# Replacements in a minibinder against an Elusimicrobiota translation initiation factor

Target, a translation initiation factor from an Elusimicrobiota bacterium (possibly a single domain): MRDKRAGLVAGAPKKRTQTEPVRVSFRRGGKGSGLTLVEKLPMHPAGKEELLKKFKKRLGVGGTVKLGVLELQGDHRAFVKTELEASGYKVKTIG

Starting binder: SREEEKKILEALMDAVEFLGPRVHDGEFKKNPEGYLRKANNLIKITKKMLAESNYKKEKKYYRILLRQLSQAREVILEEIKRQN

Folding the sequences together gives this model.
């Protein structure tokens, strides 16, 4: 009965109108490493930090917000796209 | 008052939301000194707000903004060195 997912994205502190889709991409690192990048999130810096925290907890991975971009260790493009679309965001997956 | 502080916080958040992506995507490279001045000014204001605030929630947000501004400042300074 507990709805933990309702707060995963919906808890963003300020809603903004999207003028372009959220961009979800994967940047390869060395030897099979890499980062999922989430750009163009229509939310304040505090909202980005809260969303990152929820993604990190759900995925069990490291991550940070850097210059307005969410960085998550590993290739999580499908998960991120699904979660953001479930919350009503338009998303473009790259790469 | 807390209401006045919230308005200032909102303005700081808007400014960081403008600055961060433009440093990330390289737009700042057209005028890195201008971006440095903006970043330094925002850091100064945010530090003042953090020091003066009596509200735990707003202080948490000022710390978030300072961390993100420091990241942006570092990238801008590296670009200035590269161009010189």

All structures and outcomes described here were computed predictions, not laboratory measurements.

## Step 1: E17R, Q68F and Q71N

Under E17R, Q68F and Q71N, predicted binding was far worse than for the starting binder, which remained the reference. The variant could not be placed on the target with confidence. In the reference, E17 on binder helix 1 formed a salt bridge with target R16, and Q68 on helix 3 hydrogen-bonded to target E49. Arginine probably repelled R16, and phenylalanine could not supply the hydrogen bond, but the individual effects were not separated.

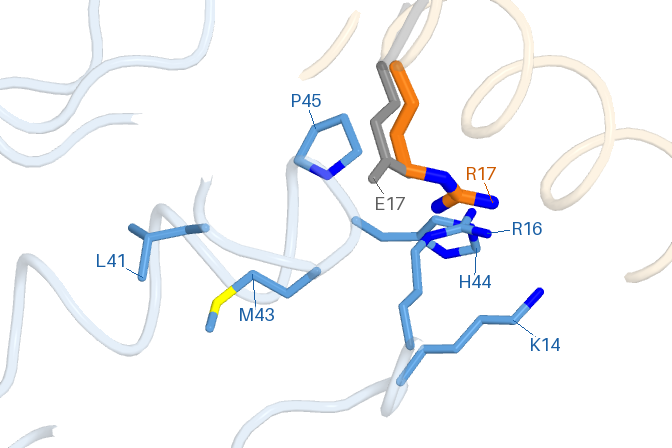
E17R overlaid on the reference pose near target R16, M43 and H44, with the old side chain gray, the new one orange and target residues blue. In every panel, a dashed line is a polar contact in that particular model; only those that persist from model to model count as bonds in the text.

## Step 2: M13S

For the binder carrying M13S, predicted association was on par with the reference, and the replacement was not retained. M13, on helix 1, had packed against target H44 and P45. The smaller serine reached only H44, and binder E17 lost its own packing against that histidine. The bulk of methionine appeared to be dispensable here.

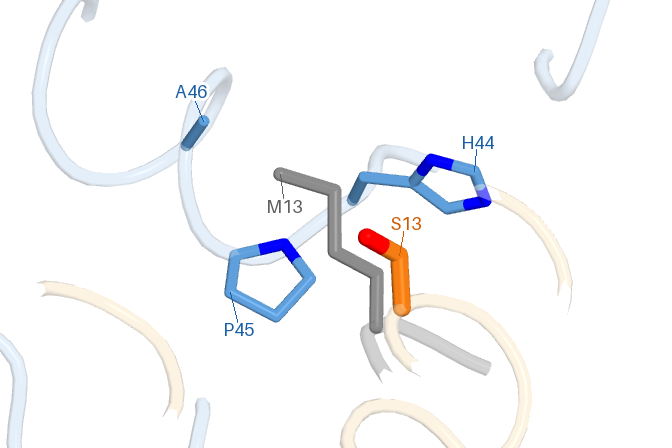
M13S beside target H44, P45 and A46.

## Step 3: Q71I

Q71I was predicted to be strongly favorable for binding, and this variant became the reference. Q71, on helix 3, had only grazed target residues T64 to L67, whereas isoleucine packed against L67. Binder Q68 also gained packing and a backbone hydrogen bond at target V65, and binder E17 gained packing on target M43. A branched hydrocarbon probably suited the leucine better than a polar amide did, and may have helped seat the neighboring residues.

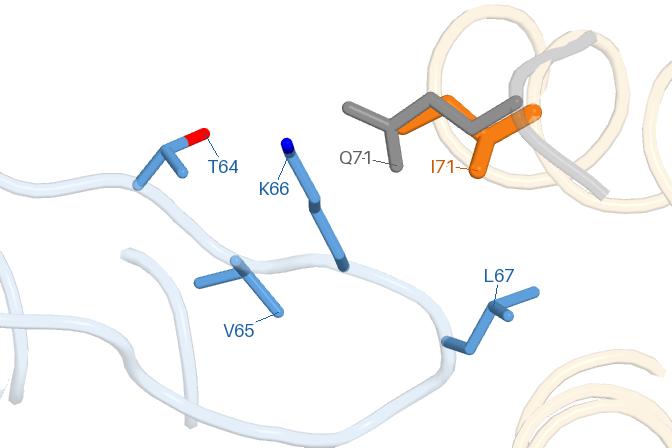
Q71I with target T64, V65, K66 and L67.

## Step 4: E17Q, R67L and I71A

With E17Q, R67L and I71A, the computed interface was likely far poorer than that of the reference, and no reliable binding geometry emerged. Glutamine removed the charge that paired with target R16, while alanine shortened the side chain that had covered target L67. Either change could have contributed. Binder R67, on helix 3, had made only marginal contact with target E49 in this reference.

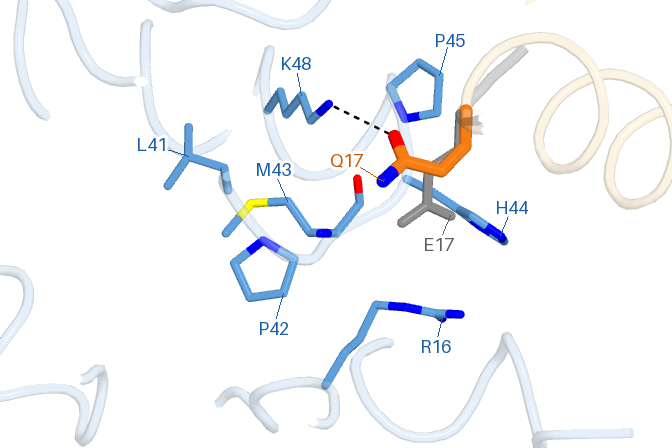
E17Q near target R16, M43 and H44.

## Step 5: E10T, H24I and I71M

When E10T, H24I and I71M were introduced into the reference, predicted binding declined sharply, leaving the complex without a dependable model. On helix 1, E10 had rested against target H44, and H24 had hydrogen-bonded to target E39 while packing on L67 and V69. Isoleucine could not provide that bond, and flexible methionine may have fitted target L67 less well than I71 did.

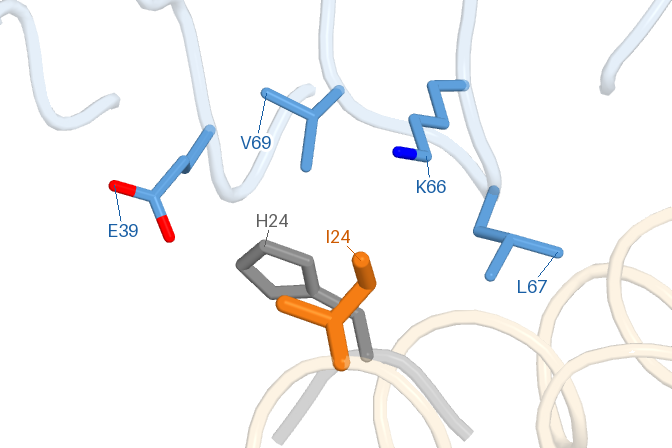
H24I among target E39, L67 and V69.

## Step 6: E10I, E17W and Q68S

Under E10I, E17W and Q68S, modelled binding was much worse. W17 packed along target P42, M43 and H44, but neither it nor binder D14 kept a salt bridge to target R16. S68 lost the hydrogen bonds that glutamine had made to the backbone of target V65 and L67, and I10 only brushed target H44. The aromatic packing apparently did not make up for the lost polar interactions.

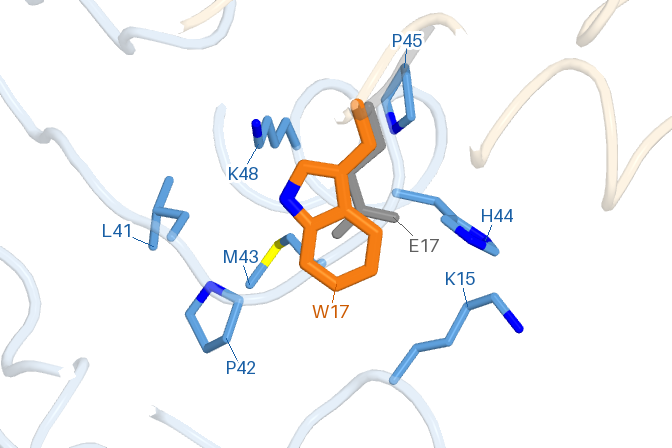
E17W alongside target P42, M43 and H44.

## Step 7: I64N and Q68F

For the binder carrying I64N and Q68F, predicted association was strongly disfavored relative to the reference, and its placement was uncertain. I64, on helix 3, had packed against target P45 and E49, and asparagine offered less nonpolar surface for the proline ring. Phenylalanine at 68 could not reproduce glutamine's bonds to the target backbone. Both changes were plausible causes.

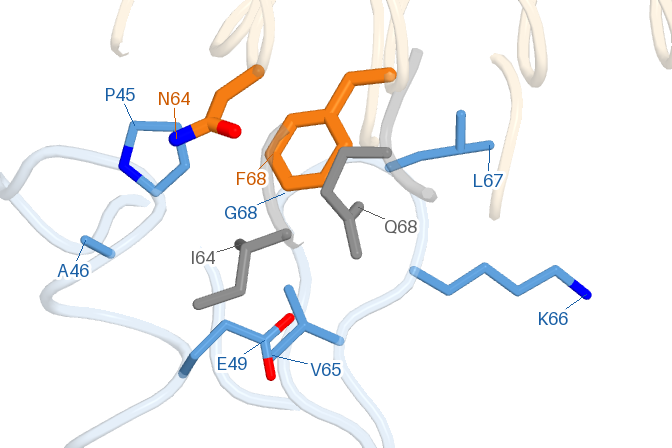
Q68F and I64N near target P45, E49, V65 and L67.

## Step 8: P21G, R67S and A72F

P21G, R67S and A72F together were predicted to be highly unfavorable for binding, and no well-defined complex was obtained. All had been peripheral positions: binder P21 and A72 lay at the edge of target L67, and binder R67 at the edge of target E49. These faint contacts did not explain so large a decline, although added flexibility from glycine or crowding by phenylalanine was possible.

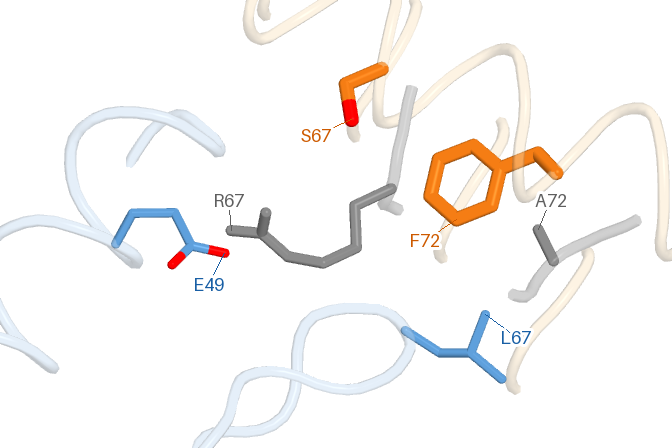
A72F and R67S with target E49 and L67.

## Step 9: E17R and R67L

With E17R and R67L, the modelled interface was likely much weaker than that of the reference. R17 hydrogen-bonded to the backbone of target P42 and packed on H44, but the salt bridge to target R16 was gone. Binder L67 made no stable contact, where arginine had only skimmed target E49. Charge reversal at 17 seemed the likelier cause, though it was not tested alone.

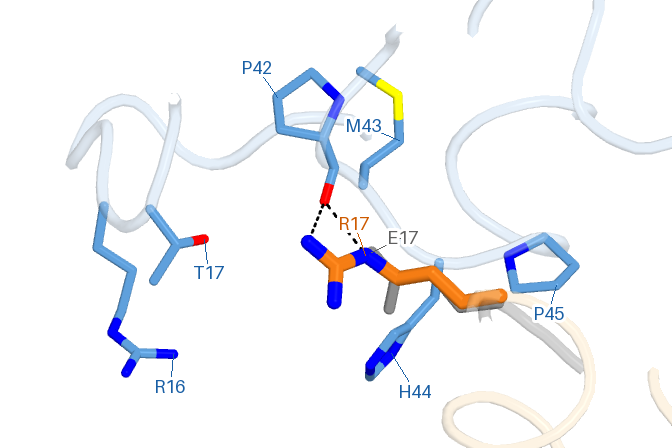
E17R near target R16, P42 and H44.

## Step 10: G20D

When G20D was introduced, predicted binding fell steeply, and the binder could no longer be positioned reliably. G20, on helix 1, had been in slight contact with target L67. Because this was a lone replacement, the decline could be assigned to aspartate. Its short side chain may have held a charge against the leucine, with too little reach to escape into solvent.

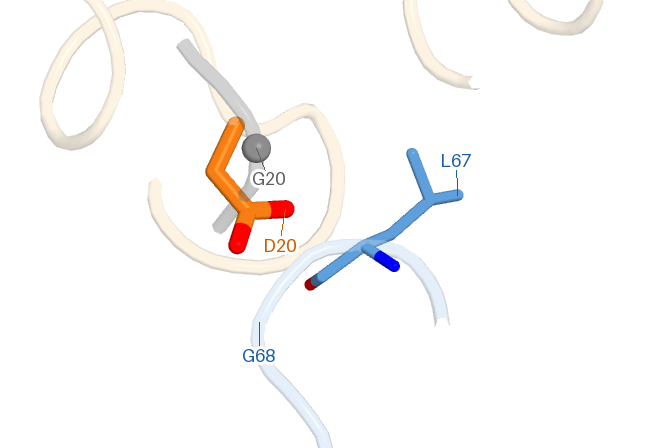
G20D next to target L67 and G68.

## Step 11: D14W, I64K and A72F

Under D14W, I64K and A72F, binding was predicted to be far worse, with no trustworthy arrangement of the two chains. D14, on helix 1, had formed a salt bridge with target R16 and a hydrogen bond with H44, and tryptophan removed the carboxylate behind both. Lysine put a charged side chain where I64 had packed on target P45, and phenylalanine added bulk near target L67. None could be blamed individually.

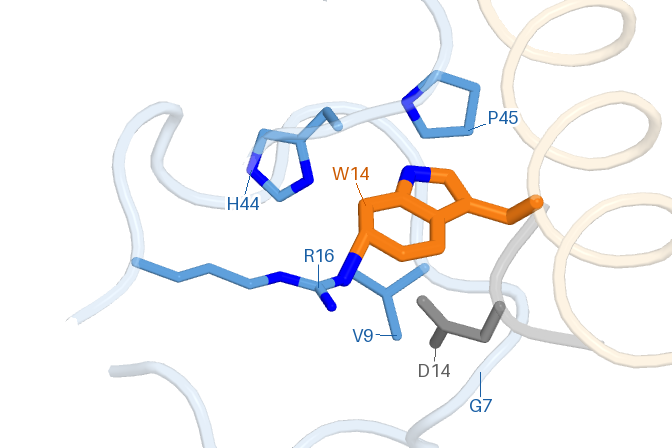
D14W near target R16, H44 and P45.

## Step 12: Y61L and Q68S

For the binder carrying Y61L and Q68S, predicted association was disfavored relative to the reference. Y61, on helix 3, had packed on target A46, which leucine scarcely reached. As in step 6, serine at 68 made no lasting target contact, giving up the backbone bonds to V65 and L67. Both side chains were probably too short for these sites.

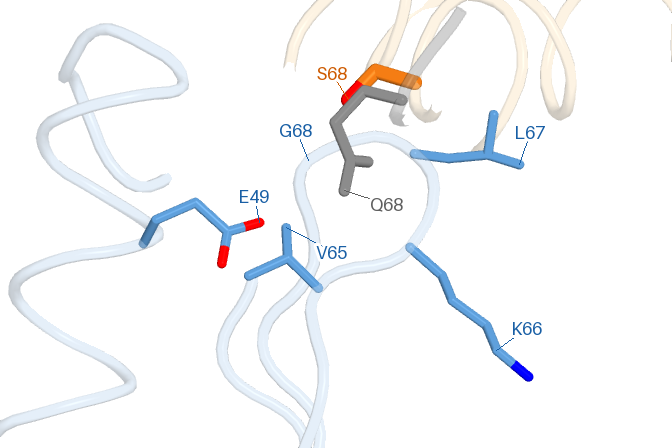
Q68S facing target E49, V65 and L67.

## Step 13: G20E and Q68H

G20E and Q68H were jointly predicted to be favorable for binding, and both entered the reference. E20 packed on target L67 and G68, surface that glycine had left largely unused. Unlike aspartate, glutamate may have been long enough to lay its methylenes on the loop while keeping its charge clear. H68 gave up glutamine's backbone bonds but packed against target P45, E49 and V65 and hydrogen-bonded to E49. Its ring thus combined bulk with a polar group, though the gain could not be divided between the replacements.

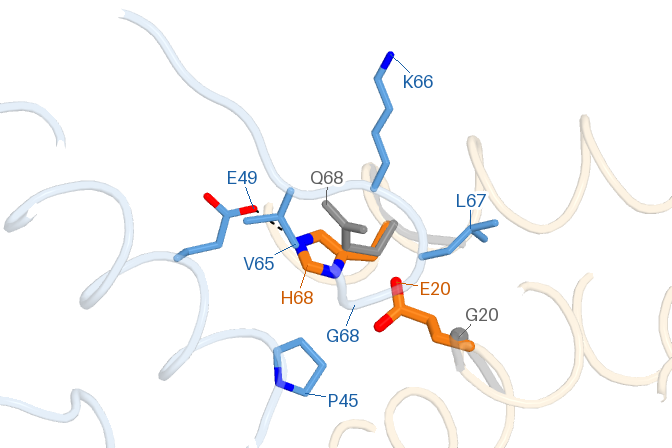
Q68H and G20E with target P45, E49, V65, L67 and G68.

## Step 14: D14K, E20D and D25E

With D14K, E20D and D25E, the predicted interface was likely far inferior to that of the reference, and the binding mode was unresolved. Lysine placed a positive charge where D14 had paired with target R16. Aspartate shortened the side chain lying on target L67 and G68, restoring the residue disfavored in step 10. D25, on helix 1, had made no consistent target contact, so its replacement was the least likely cause.

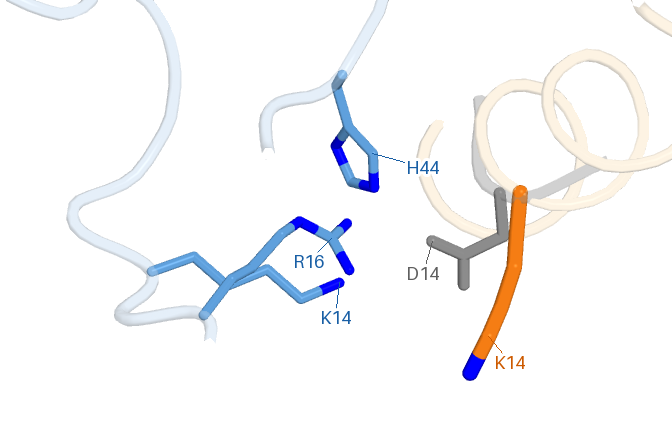
D14K overlaid on the reference pose near target K14, R16 and H44.

## Step 15: M13S, E20Q and K60A

When M13S, E20Q and K60A were introduced, predicted binding improved, and all three were carried into the reference. Q20 kept the packing on target L67 and G68 without carrying a charge. K60, on helix 3, had lain close to target K53, and alanine removed this like-charge pairing. S13 kept target H44 but lost P45 and A46, and binder E10 also left H44. Since M13S had been neutral in step 2, the gain probably came from removing one or both charges.

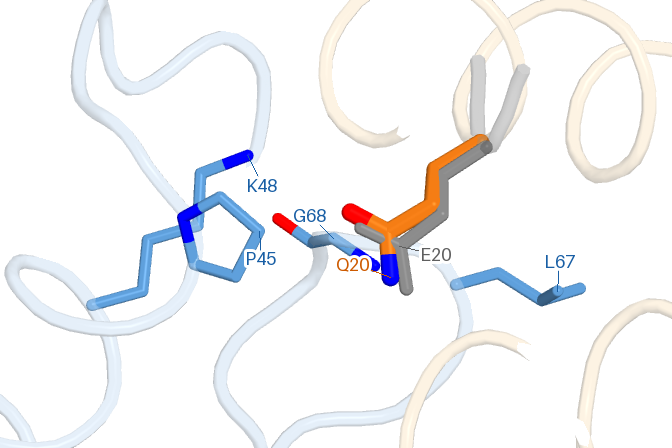
E20Q near target L67 and G68.

## Step 16: D14E, Q20V and P21S

Under D14E, Q20V and P21S, computed binding was much worse. E14 still hydrogen-bonded to target H44, but the salt bridges from binder positions 14 and 17 to target R16 both disappeared. V20 kept target L67 but lost G68, and S21 made no steady contact. Binder V16 left target P45, and E17 lost its bond to the M43 backbone. Binder H24 gained a bond to target E39, and V75 gained packing on L67, suggesting a shift that cost more than it returned.

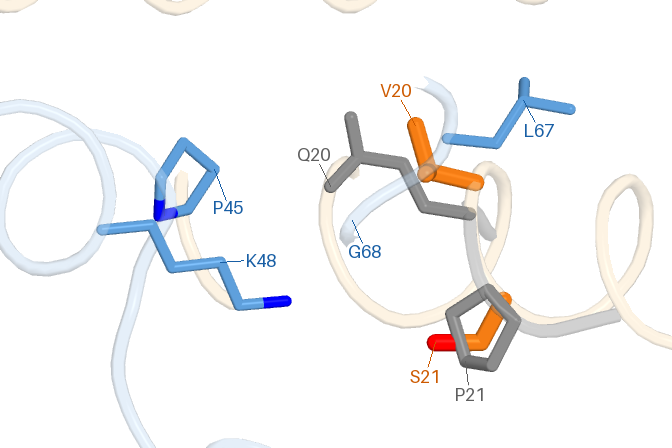
Q20V and P21S near target L67 and G68.

## Step 17: S13T, Q20M and I64F

For the binder carrying S13T, Q20M and I64F, predicted association was heavily disfavored, and no convincing complex was modelled. I64 had fitted against target P45, A46 and E49, where a phenyl ring may have been too large. Methionine removed the polar tip of the residue on target L67 and G68, and threonine added a branch beside target H44. The contacts did not establish which change mattered.

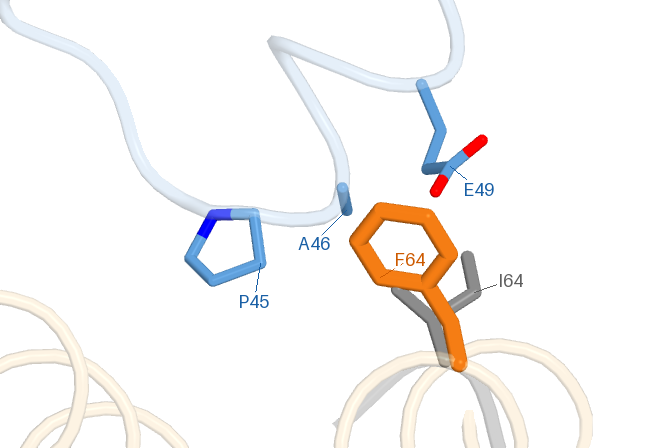
I64F overlaid on the reference pose beside target P45, A46 and E49.

## Step 18: L65N

L65N was predicted to be neutral for binding and was not retained. L65, on helix 3, had packed on target P45, which asparagine touched only lightly. Binder H68 lost its packing on target E49, while binder E10 regained contact with target H44. The leucine contact therefore appeared to be a minor one.

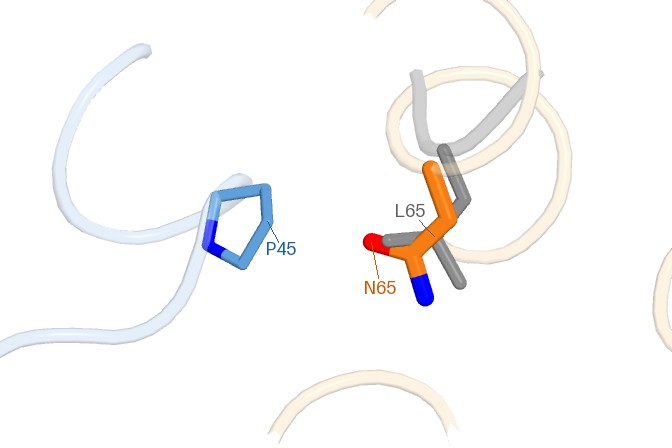
L65N beside target P45.

## The best design and what the target favored

The best design was the reference established in step 15. It differed from the start by M13S, G20Q, K60A, Q68H and Q71I, had a confidently modelled interface, and was predicted to bind far better.

Final binder: SREEEKKILEALSDAVEFLQPRVHDGEFKKNPEGYLRKANNLIKITKKMLAESNYKKEKAYYRILLRHLSIAREVILEEIKRQN

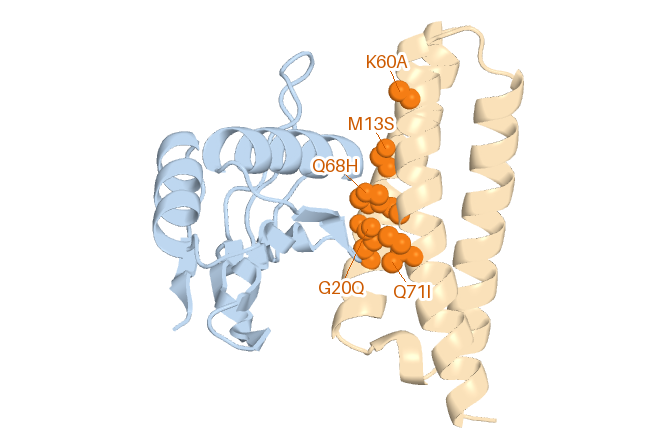
The whole final complex, with the target pale blue, the binder pale orange and side chains that differ from the start shown as orange spheres.

The predictions favored nonpolar cover for target L67, supplied by binder V23, H24 and I71, with isoleucine at 71 the only gain isolated to a single replacement. Binder position 20, over the same loop, suited a long side chain with a polar tip, glutamine or glutamate. Aspartate was disfavored there even alone, and valine and methionine appeared only in poorer combinations.

Near target R16 and H44, the predictions favored the acidic pair D14 and E17 on binder helix 1. Along the target helix bearing P45, A46 and E49, they favored nonpolar packing from binder V16, Y61 and I64, together with a residue at 68 able both to pack and to hydrogen-bond, as histidine did. Binder R67 added a salt bridge to target E49. Every variant that altered 14, 17 or 64, or put serine or phenylalanine at 68, fared worse, although always in combination with other changes. Binder positions 13 and 65 tolerated smaller polar residues, and a positive charge at 60, next to target K53, was probably best avoided.